Biochemist: The target is a DUF1902 domain-containing protein from Candidatus Competibacteraceae: MTTLEIRAIWDDEAQVWYSVSDEVPGLCVEARTLDELIDIATALTPELLEANRMTPVDPVQLHITAERTTLAKAA

The starting binder is a nanobody, numbered sequentially along its chain: QVQLQESGGGLVQAGGSLRLSCAASERLSLGSVMGWFRQGPGKEREFAAAIPWVLDSTYYADSVKGRFTISRDNDKNTVYLQMNSLKPDDTAVYYCAALLKYSIHRMIKGDGYDYWGQGTQVTVSS

Structure prediction before any mutation:
């Protein structure tokens, strides 16, 4: 099993999630929801690996971590 | 710097066909999306079609679905728009554009595209 790391980061100005990954070159995804970002990254990653001649012999899984900072309501 | 060059525009009778081409001057990032937009007389620019550089999915505006087909040739850094069953309402300047990220919202809205061609005129006579 080959595990690839993808970070999902919330852009507060654009109101979207965007992807960052050193292990999947060319992966540049933007989506309005985290679920949509995961779906797109899952579809794109095998194609990007193949196009970069980086396809592993093992099955690939994505480890996705997400980070978002938000304010708790004050009085 | 990427330059996009459209070709294939012209005058055609209603019901006819045209094929537009758009060549990029350099290899695009594999995560890129290529799109076609159009601006008719007195109208705002609107989405027509888009294709990701490494996926087989295609996206179309409802007004052209079933009549237009977008395709790509990655080896030639070129995207195509086959336009069939043309109508006078299809008269517009057609722009090729490149988006260096995969974003369905930006792809369709035309917001944040990184490169644009200068456009090619398509005129459909009745």
């Amino acid at each position: 099993m080959t595990t690839l790391e993808i970070r999902a980061i919330w852009d507060d100005e654009a109101q979207v999630w965007y992807s960052v990954s050193d292990e999947v070159p060319g992966l540049c995804v933007e989506a309005r929801t985290l679920d949509e970002l995961i779906d797109i990254a899952t579809a794109l990653t095998p194609e990007l690996l193949e196009a970069n001649r980086m396809t592993p012999v093992d099955p690939v899984q994505l480890h996705i971590t997400a980070e978002r900072t938000t304010l708790a309501k004050a009085a | 710097q990427v330059q996009l060059q459209e070709s294939g525009g012209g005058l055609v009778q209603a019901g006819g066909s045209l094929r537009l081409s758009c060549a990029a001057s350099e290899r695009l990032s594999l995560g890129s999306v290529m799109g076609w937009f159009r601006q008719g007389p007195g109208k705002e620019r609107e989405f027509a079609a888009a294709i990701p550089w490494v996926l087989d999915s295609t996206y179309y505006a409802d007004s052209v679905k079933g009549r237009f087909t977008i395709s790509r040739d990655n080896d030639k850094n070129t995207v195509y728009l086959q336009m069939n069953s043309l109508k006078p309402d299809d008269t517009a300047v057609y722009y090729c554009a490149a988006l260096l990220k995969y974003s369905i919202h930006r792809m369709i809205k035309g917001d944040g595209y990184d490169y644009w061609g200068q456009g090619t005129q398509v005129t459909v006579s009745s």

Where does it sit?

Structural biologist: Across the target's strand at V29 and E30, the flanking loop residues C28 and R32, and a helical surface including I40, L44, E47 and A51. The binder's CDR3 loop runs along the strand, while CDR1 and CDR2 meet the helical surface. All structures and binding effects here are computed, and none has been tested experimentally.

Biochemist: Do K101→I and H105→D, together in CDR3, make it a weaker binder?

Structural biologist: Not weaker, just about equivalent in the prediction, so the starting design remains the incumbent. Isoleucine keeps lysine's contacts with target C28 and E30 and adds V29. Aspartate replaces histidine's hydrogen bond to target R32 with a salt bridge, but the binder's positive K109 now lies near that arginine too. Gains and costs may cancel.

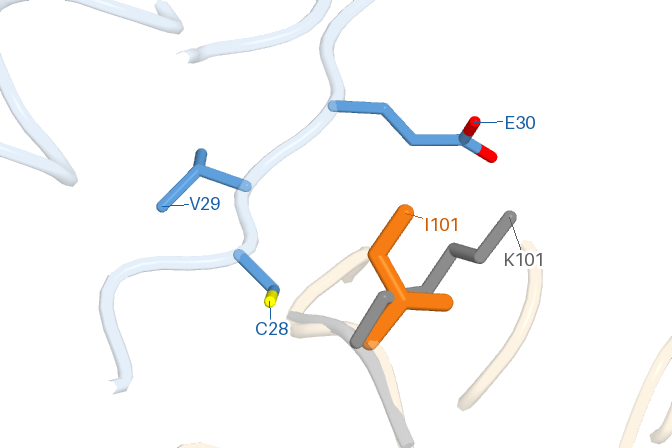
K101→I beside target C28, V29 and E30, with the old side chain gray, the new one orange and target residues blue. Throughout, dashed lines are the polar contacts of just the one model drawn; the text counts only contacts that most of the models share.

Biochemist: Does L55→P in CDR2 weaken or strengthen the grip?

Structural biologist: It weakens the predicted grip. Leucine rests against target L44, whereas the proline design has no reliable placement. Proline is shorter and constrains the backbone, either of which could spoil that hydrophobic contact.

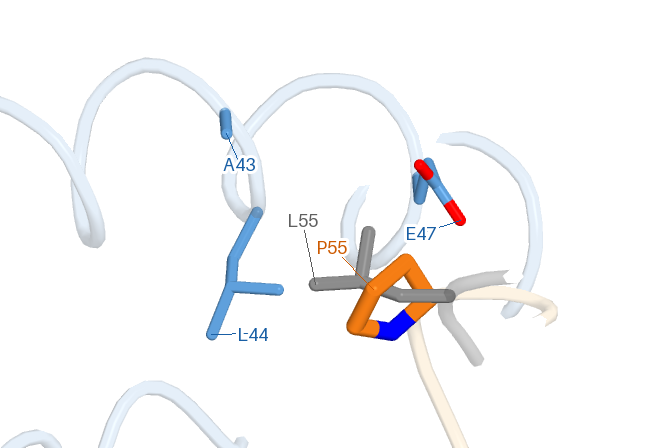
L55→P with target A43, L44 and E47.

Biochemist: Would Y102→W in CDR3 outcompete the incumbent?

Structural biologist: No, it is expected to lose badly. Tyrosine lies against target I40 and L44 while its backbone hydrogen-bonds to the backbone of C28 and E30. With tryptophan, no convincing complex emerges, perhaps because the larger ring cannot fit while that pairing holds.

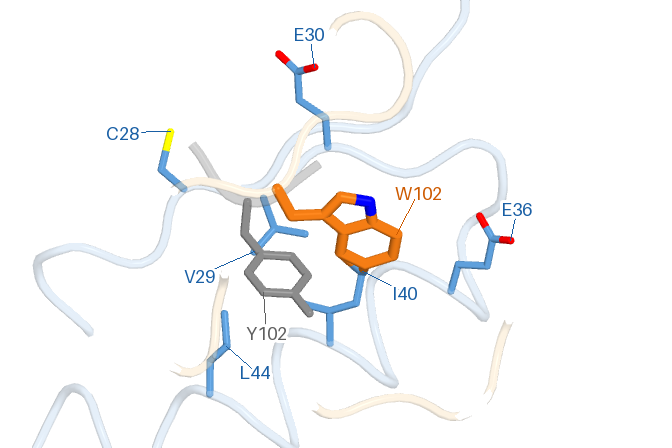
Y102→W among target C28, V29, E30, E36, I40 and L44.

Biochemist: S103→D in CDR3 would impair recognition. True?

Structural biologist: True, predicted recognition suffers severely. Serine hydrogen-bonds to target E30. Aspartate would put a negative charge beside that glutamate, and repulsion may be why the binder's position becomes uncertain.

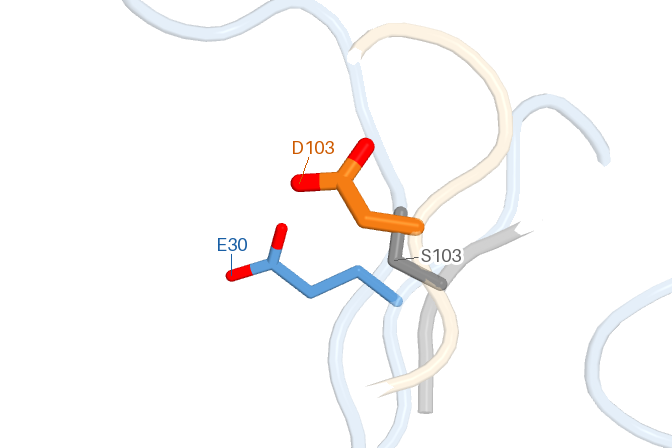
S103→D beside target E30.

Biochemist: Is Y102→A an upgrade?

Structural biologist: No, a large predicted downgrade, without a dependable binding arrangement. Alanine removes the ring that covers target I40 and L44, suggesting that backbone pairing alone cannot anchor this loop.

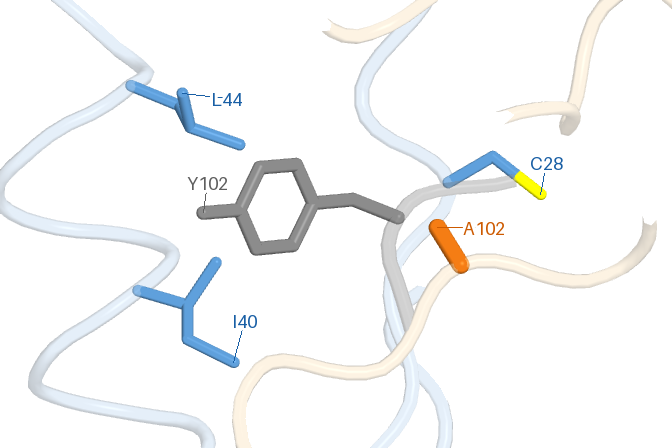
Y102→A with target C28, I40 and L44.

Biochemist: Does Y102→I make a weaker binder?

Structural biologist: Yes, it is modelled as weaker, and its contacts cannot be assigned with confidence. Hydrophobicity alone seems insufficient: branched isoleucine probably cannot reproduce a flat ring's fit against target I40 and L44.

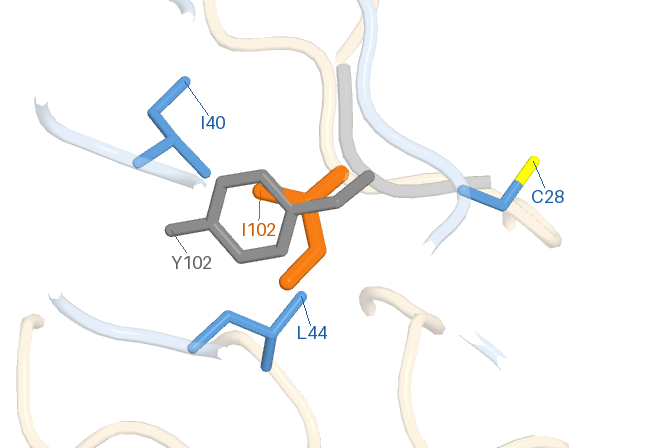
Y102→I with target C28, I40 and L44.

Biochemist: Does L30→M in CDR1 loosen or tighten the grip?

Structural biologist: It loosens it, by prediction. Leucine sits against target A51, while methionine only grazes L48, A51 and N52. The more flexible chain may settle less firmly on the helix.

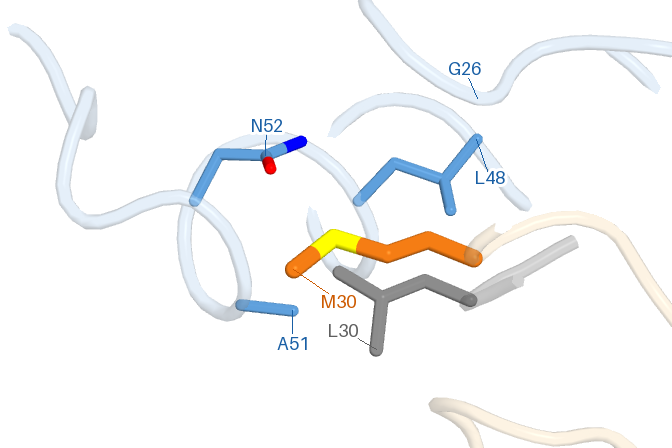
L30→M near target G26, L48, A51 and N52.

Biochemist: Would L30→W with K101→I outcompete the incumbent?

Structural biologist: Yes, plausibly: it is predicted to bind better and becomes the incumbent. Tryptophan keeps leucine's contact with target A51. Isoleucine only brushes target C28, V29 and E30, where lysine leans on C28 and E30. A broader face against the helix might help, but this comparison cannot divide the credit.

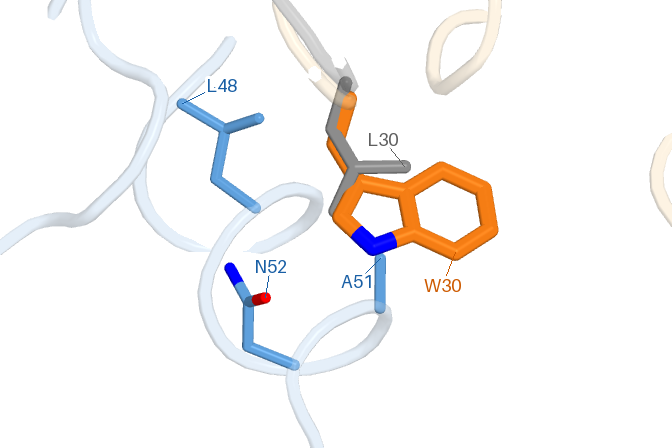
L30→W beside target L48, A51 and N52.

Biochemist: On that background, L55→I with I101→F would impair recognition. True?

Structural biologist: True, and greatly, the prediction says. In the incumbent, L55 touches target A43 and L44, and I101 skims the strand; the new design finds no trustworthy placement. Altered branching at 55 or extra bulk at 101 could be responsible.

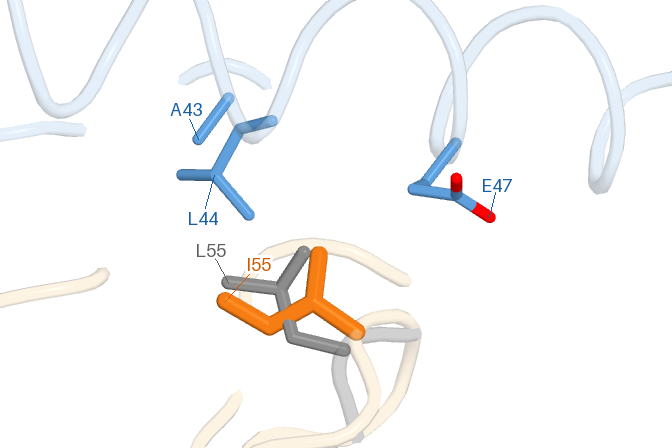
L55→I laid onto the earlier design's pose, with target A43, L44 and E47.

Biochemist: Is H105→D alone an upgrade on the incumbent?

Structural biologist: Yes, a large predicted upgrade, and it is carried forward. The hydrogen bond to target R32 becomes a salt bridge, with packing retained, so complementary charge is the likely benefit. The earlier design combining I101 and D105 only matches the start and differs from this one just by lacking W30, which suggests the tryptophan contributes too.

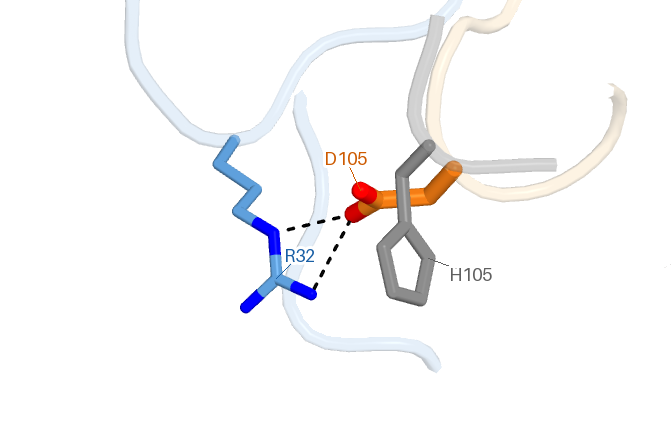
H105→D beside target R32.

Biochemist: Does V33→I in CDR1 make a weaker binder?

Structural biologist: Stronger, in fact, as computed, and this becomes the incumbent. Neither residue touches the target consistently, so contacts do not explain the gain. The extra carbon might improve packing within the binder.

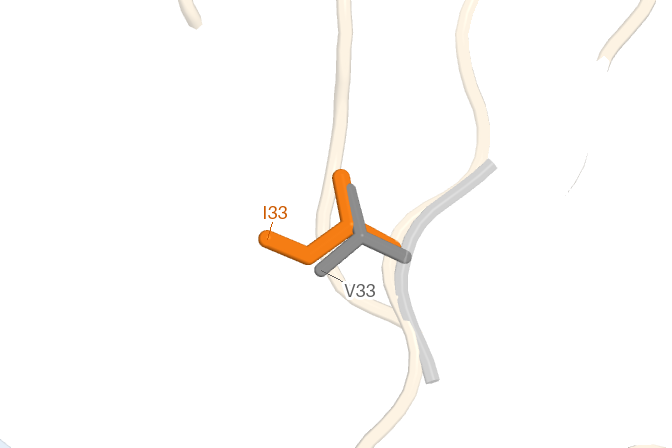
V33→I, with no target residue close enough to be drawn.

Biochemist: Does I101→W weaken or strengthen the grip?

Structural biologist: It sharply weakens the modelled grip. In this incumbent, isoleucine contacts target E30; tryptophan instead reaches Y18, C28 and V29. Binder S103 gains contact with target E30, but binder L55 loses target A43. The bulky ring may shift the binder, so touching more residues need not mean fitting better.

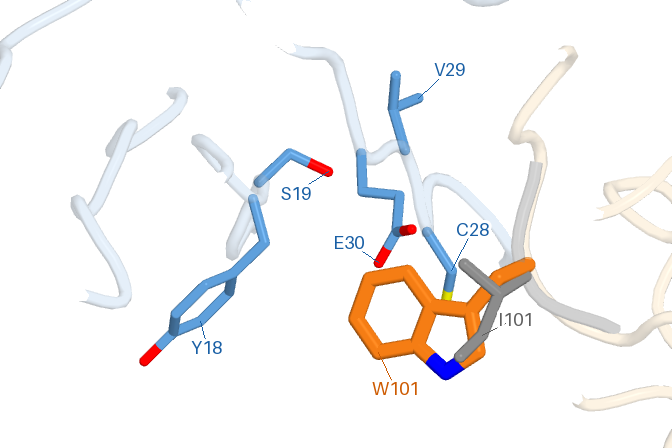
I101→W among target Y18, S19, C28, V29 and E30.

Biochemist: Would V54→E in CDR2 outcompete the incumbent?

Structural biologist: No, it is expected to lose by a wide margin. Valine nestles against target E47. A glutamate there would face another negative charge, a likely reason this design has no well-defined bound position.

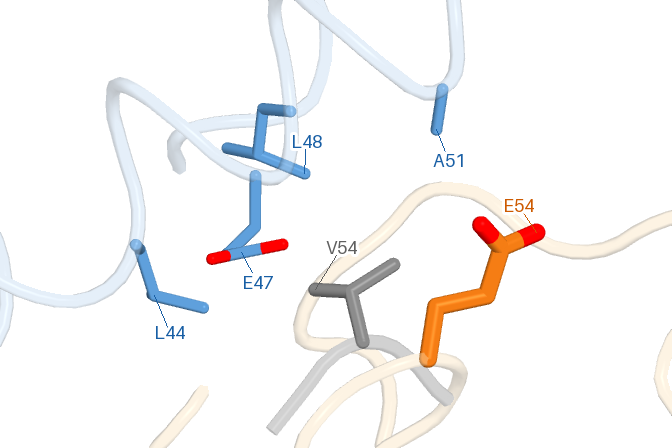
V54→E laid onto the earlier design's pose, with target L44, E47, L48 and A51.

Biochemist: L55→I with Y102→H would impair recognition. True?

Structural biologist: True, predicted recognition falls steeply. Binder residue 55 moves from target A43 and L44 to L44 and E47. Histidine keeps tyrosine's backbone bonds and its contacts with target V29, I40 and L44, though a smaller, more polar ring may suit that hydrophobic patch poorly. Neither change can be blamed alone.

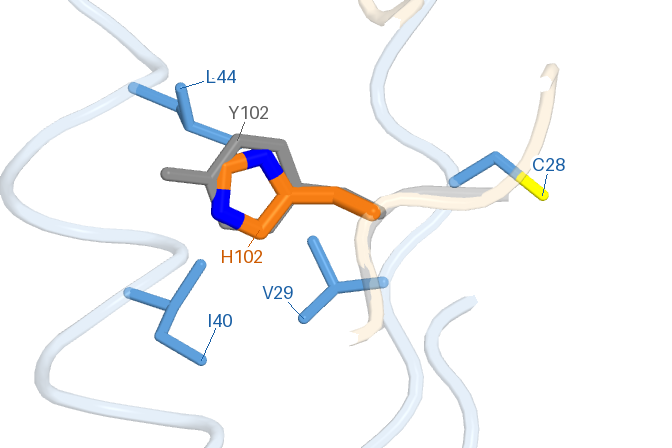
Y102→H with target C28, V29, I40 and L44.

Biochemist: Is Y102→F an upgrade?

Structural biologist: More of a sidegrade in the prediction, so tyrosine stays. Phenylalanine preserves the backbone bonds to target C28 and E30 and the packing against V29, I40 and L44. The six-membered ring appears to matter, while the hydroxyl looks dispensable.

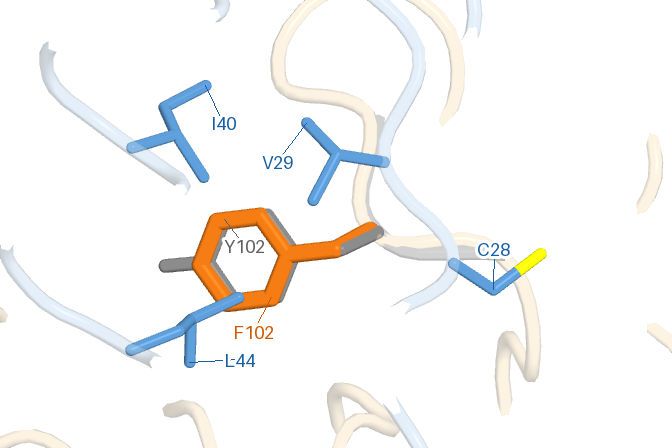
Y102→F with target C28, V29, I40 and L44.

Biochemist: Does G31→D in CDR1 make a weaker binder?

Structural biologist: Yes, much weaker, as modelled. Glycine lightly touches target G26 and L48. Aspartate hydrogen-bonds to the backbone of target C28, and binder I101 and S103 gain contacts with target C28 and E30, respectively. Those gains do not explain the loss; burying a charge in a tight space may cost more than they return.

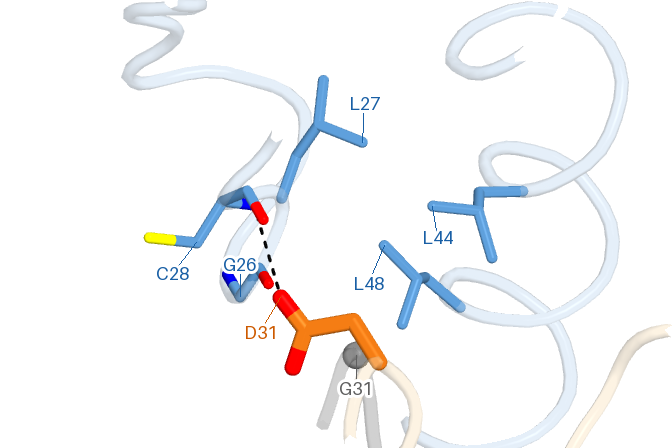
G31→D among target G26, L27, C28, L44 and L48.

Biochemist: Does L100→G in CDR3 loosen or tighten the grip?

Structural biologist: The computed grip loosens. Both residues make only glancing contact with target C28, but binder L55 loses its contact with target A43. Leucine may support the loop's shape, which glycine would leave more flexible.

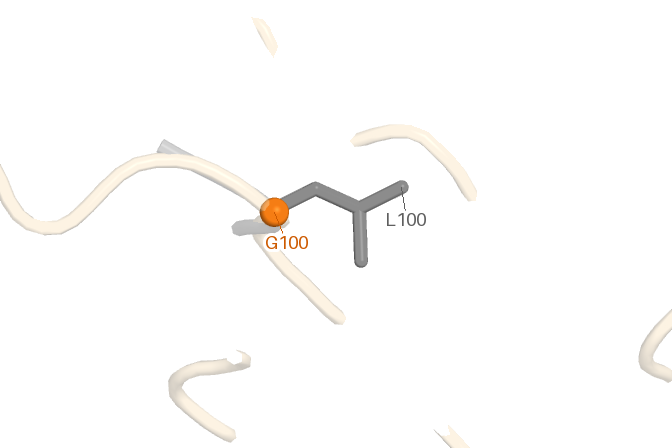
L100→G, with no target residue near enough to be drawn.

Biochemist: Would W30→F outcompete the incumbent?

Structural biologist: No, it is predicted to lose. Phenylalanine keeps the contact with target A51 and adds N52, yet binder L55 again parts from target A43. Tryptophan's larger ring may seat the binder better along the helix.

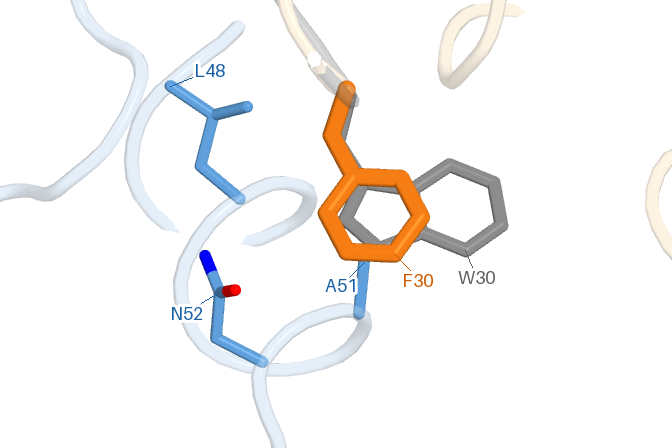
W30→F beside target L48, A51 and N52.

Biochemist: Which design is best overall?

Structural biologist: The one carrying L30→W, V33→I, K101→I and H105→D. It is predicted to bind far better than the start, with a confidently modelled interface: QVQLQESGGGLVQAGGSLRLSCAASERLSWGSIMGWFRQGPGKEREFAAAIPWVLDSTYYADSVKGRFTISRDNDKNTVYLQMNSLKPDDTAVYYCAALLIYSIDRMIKGDGYDYWGQGTQVTVSS

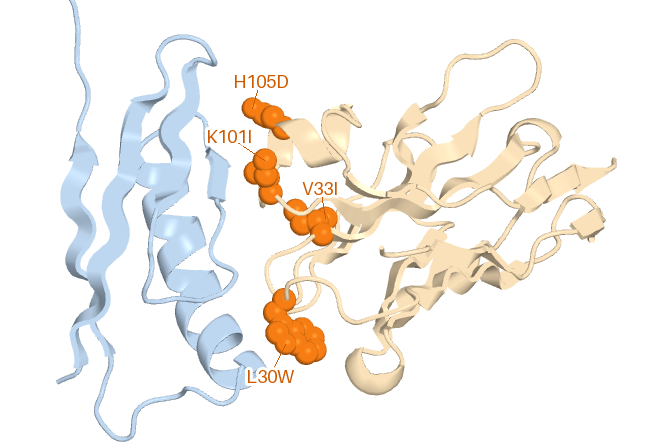
The whole final complex, with the target pale blue, the binder pale orange and side chains that differ from the start as orange spheres.

Biochemist: What does this target want from a binder?

Structural biologist: The predictions favor a CDR3 that pairs its backbone with target C28 and E30 and sets tyrosine or phenylalanine at 102 against target V29, I40 and L44. Around that anchor they favor complementary charges: binder D105 for target R32, and binder R106, which is never varied, for target E30. Along the helix, the preferred binder residues are tryptophan at 30 against target A51, valine at 54 against E47, and leucine at 55 against A43 and L44. Binder I33 and L100 seem to help indirectly.

They disfavor acidic side chains at binder positions 31, 54 and 103, tryptophan at 101, proline at 55, and an oversized or nonaromatic residue at 102. Negative charge is predicted to pay where it meets the target's arginine, and to cost where it meets a glutamate or is squeezed into a glycine's space.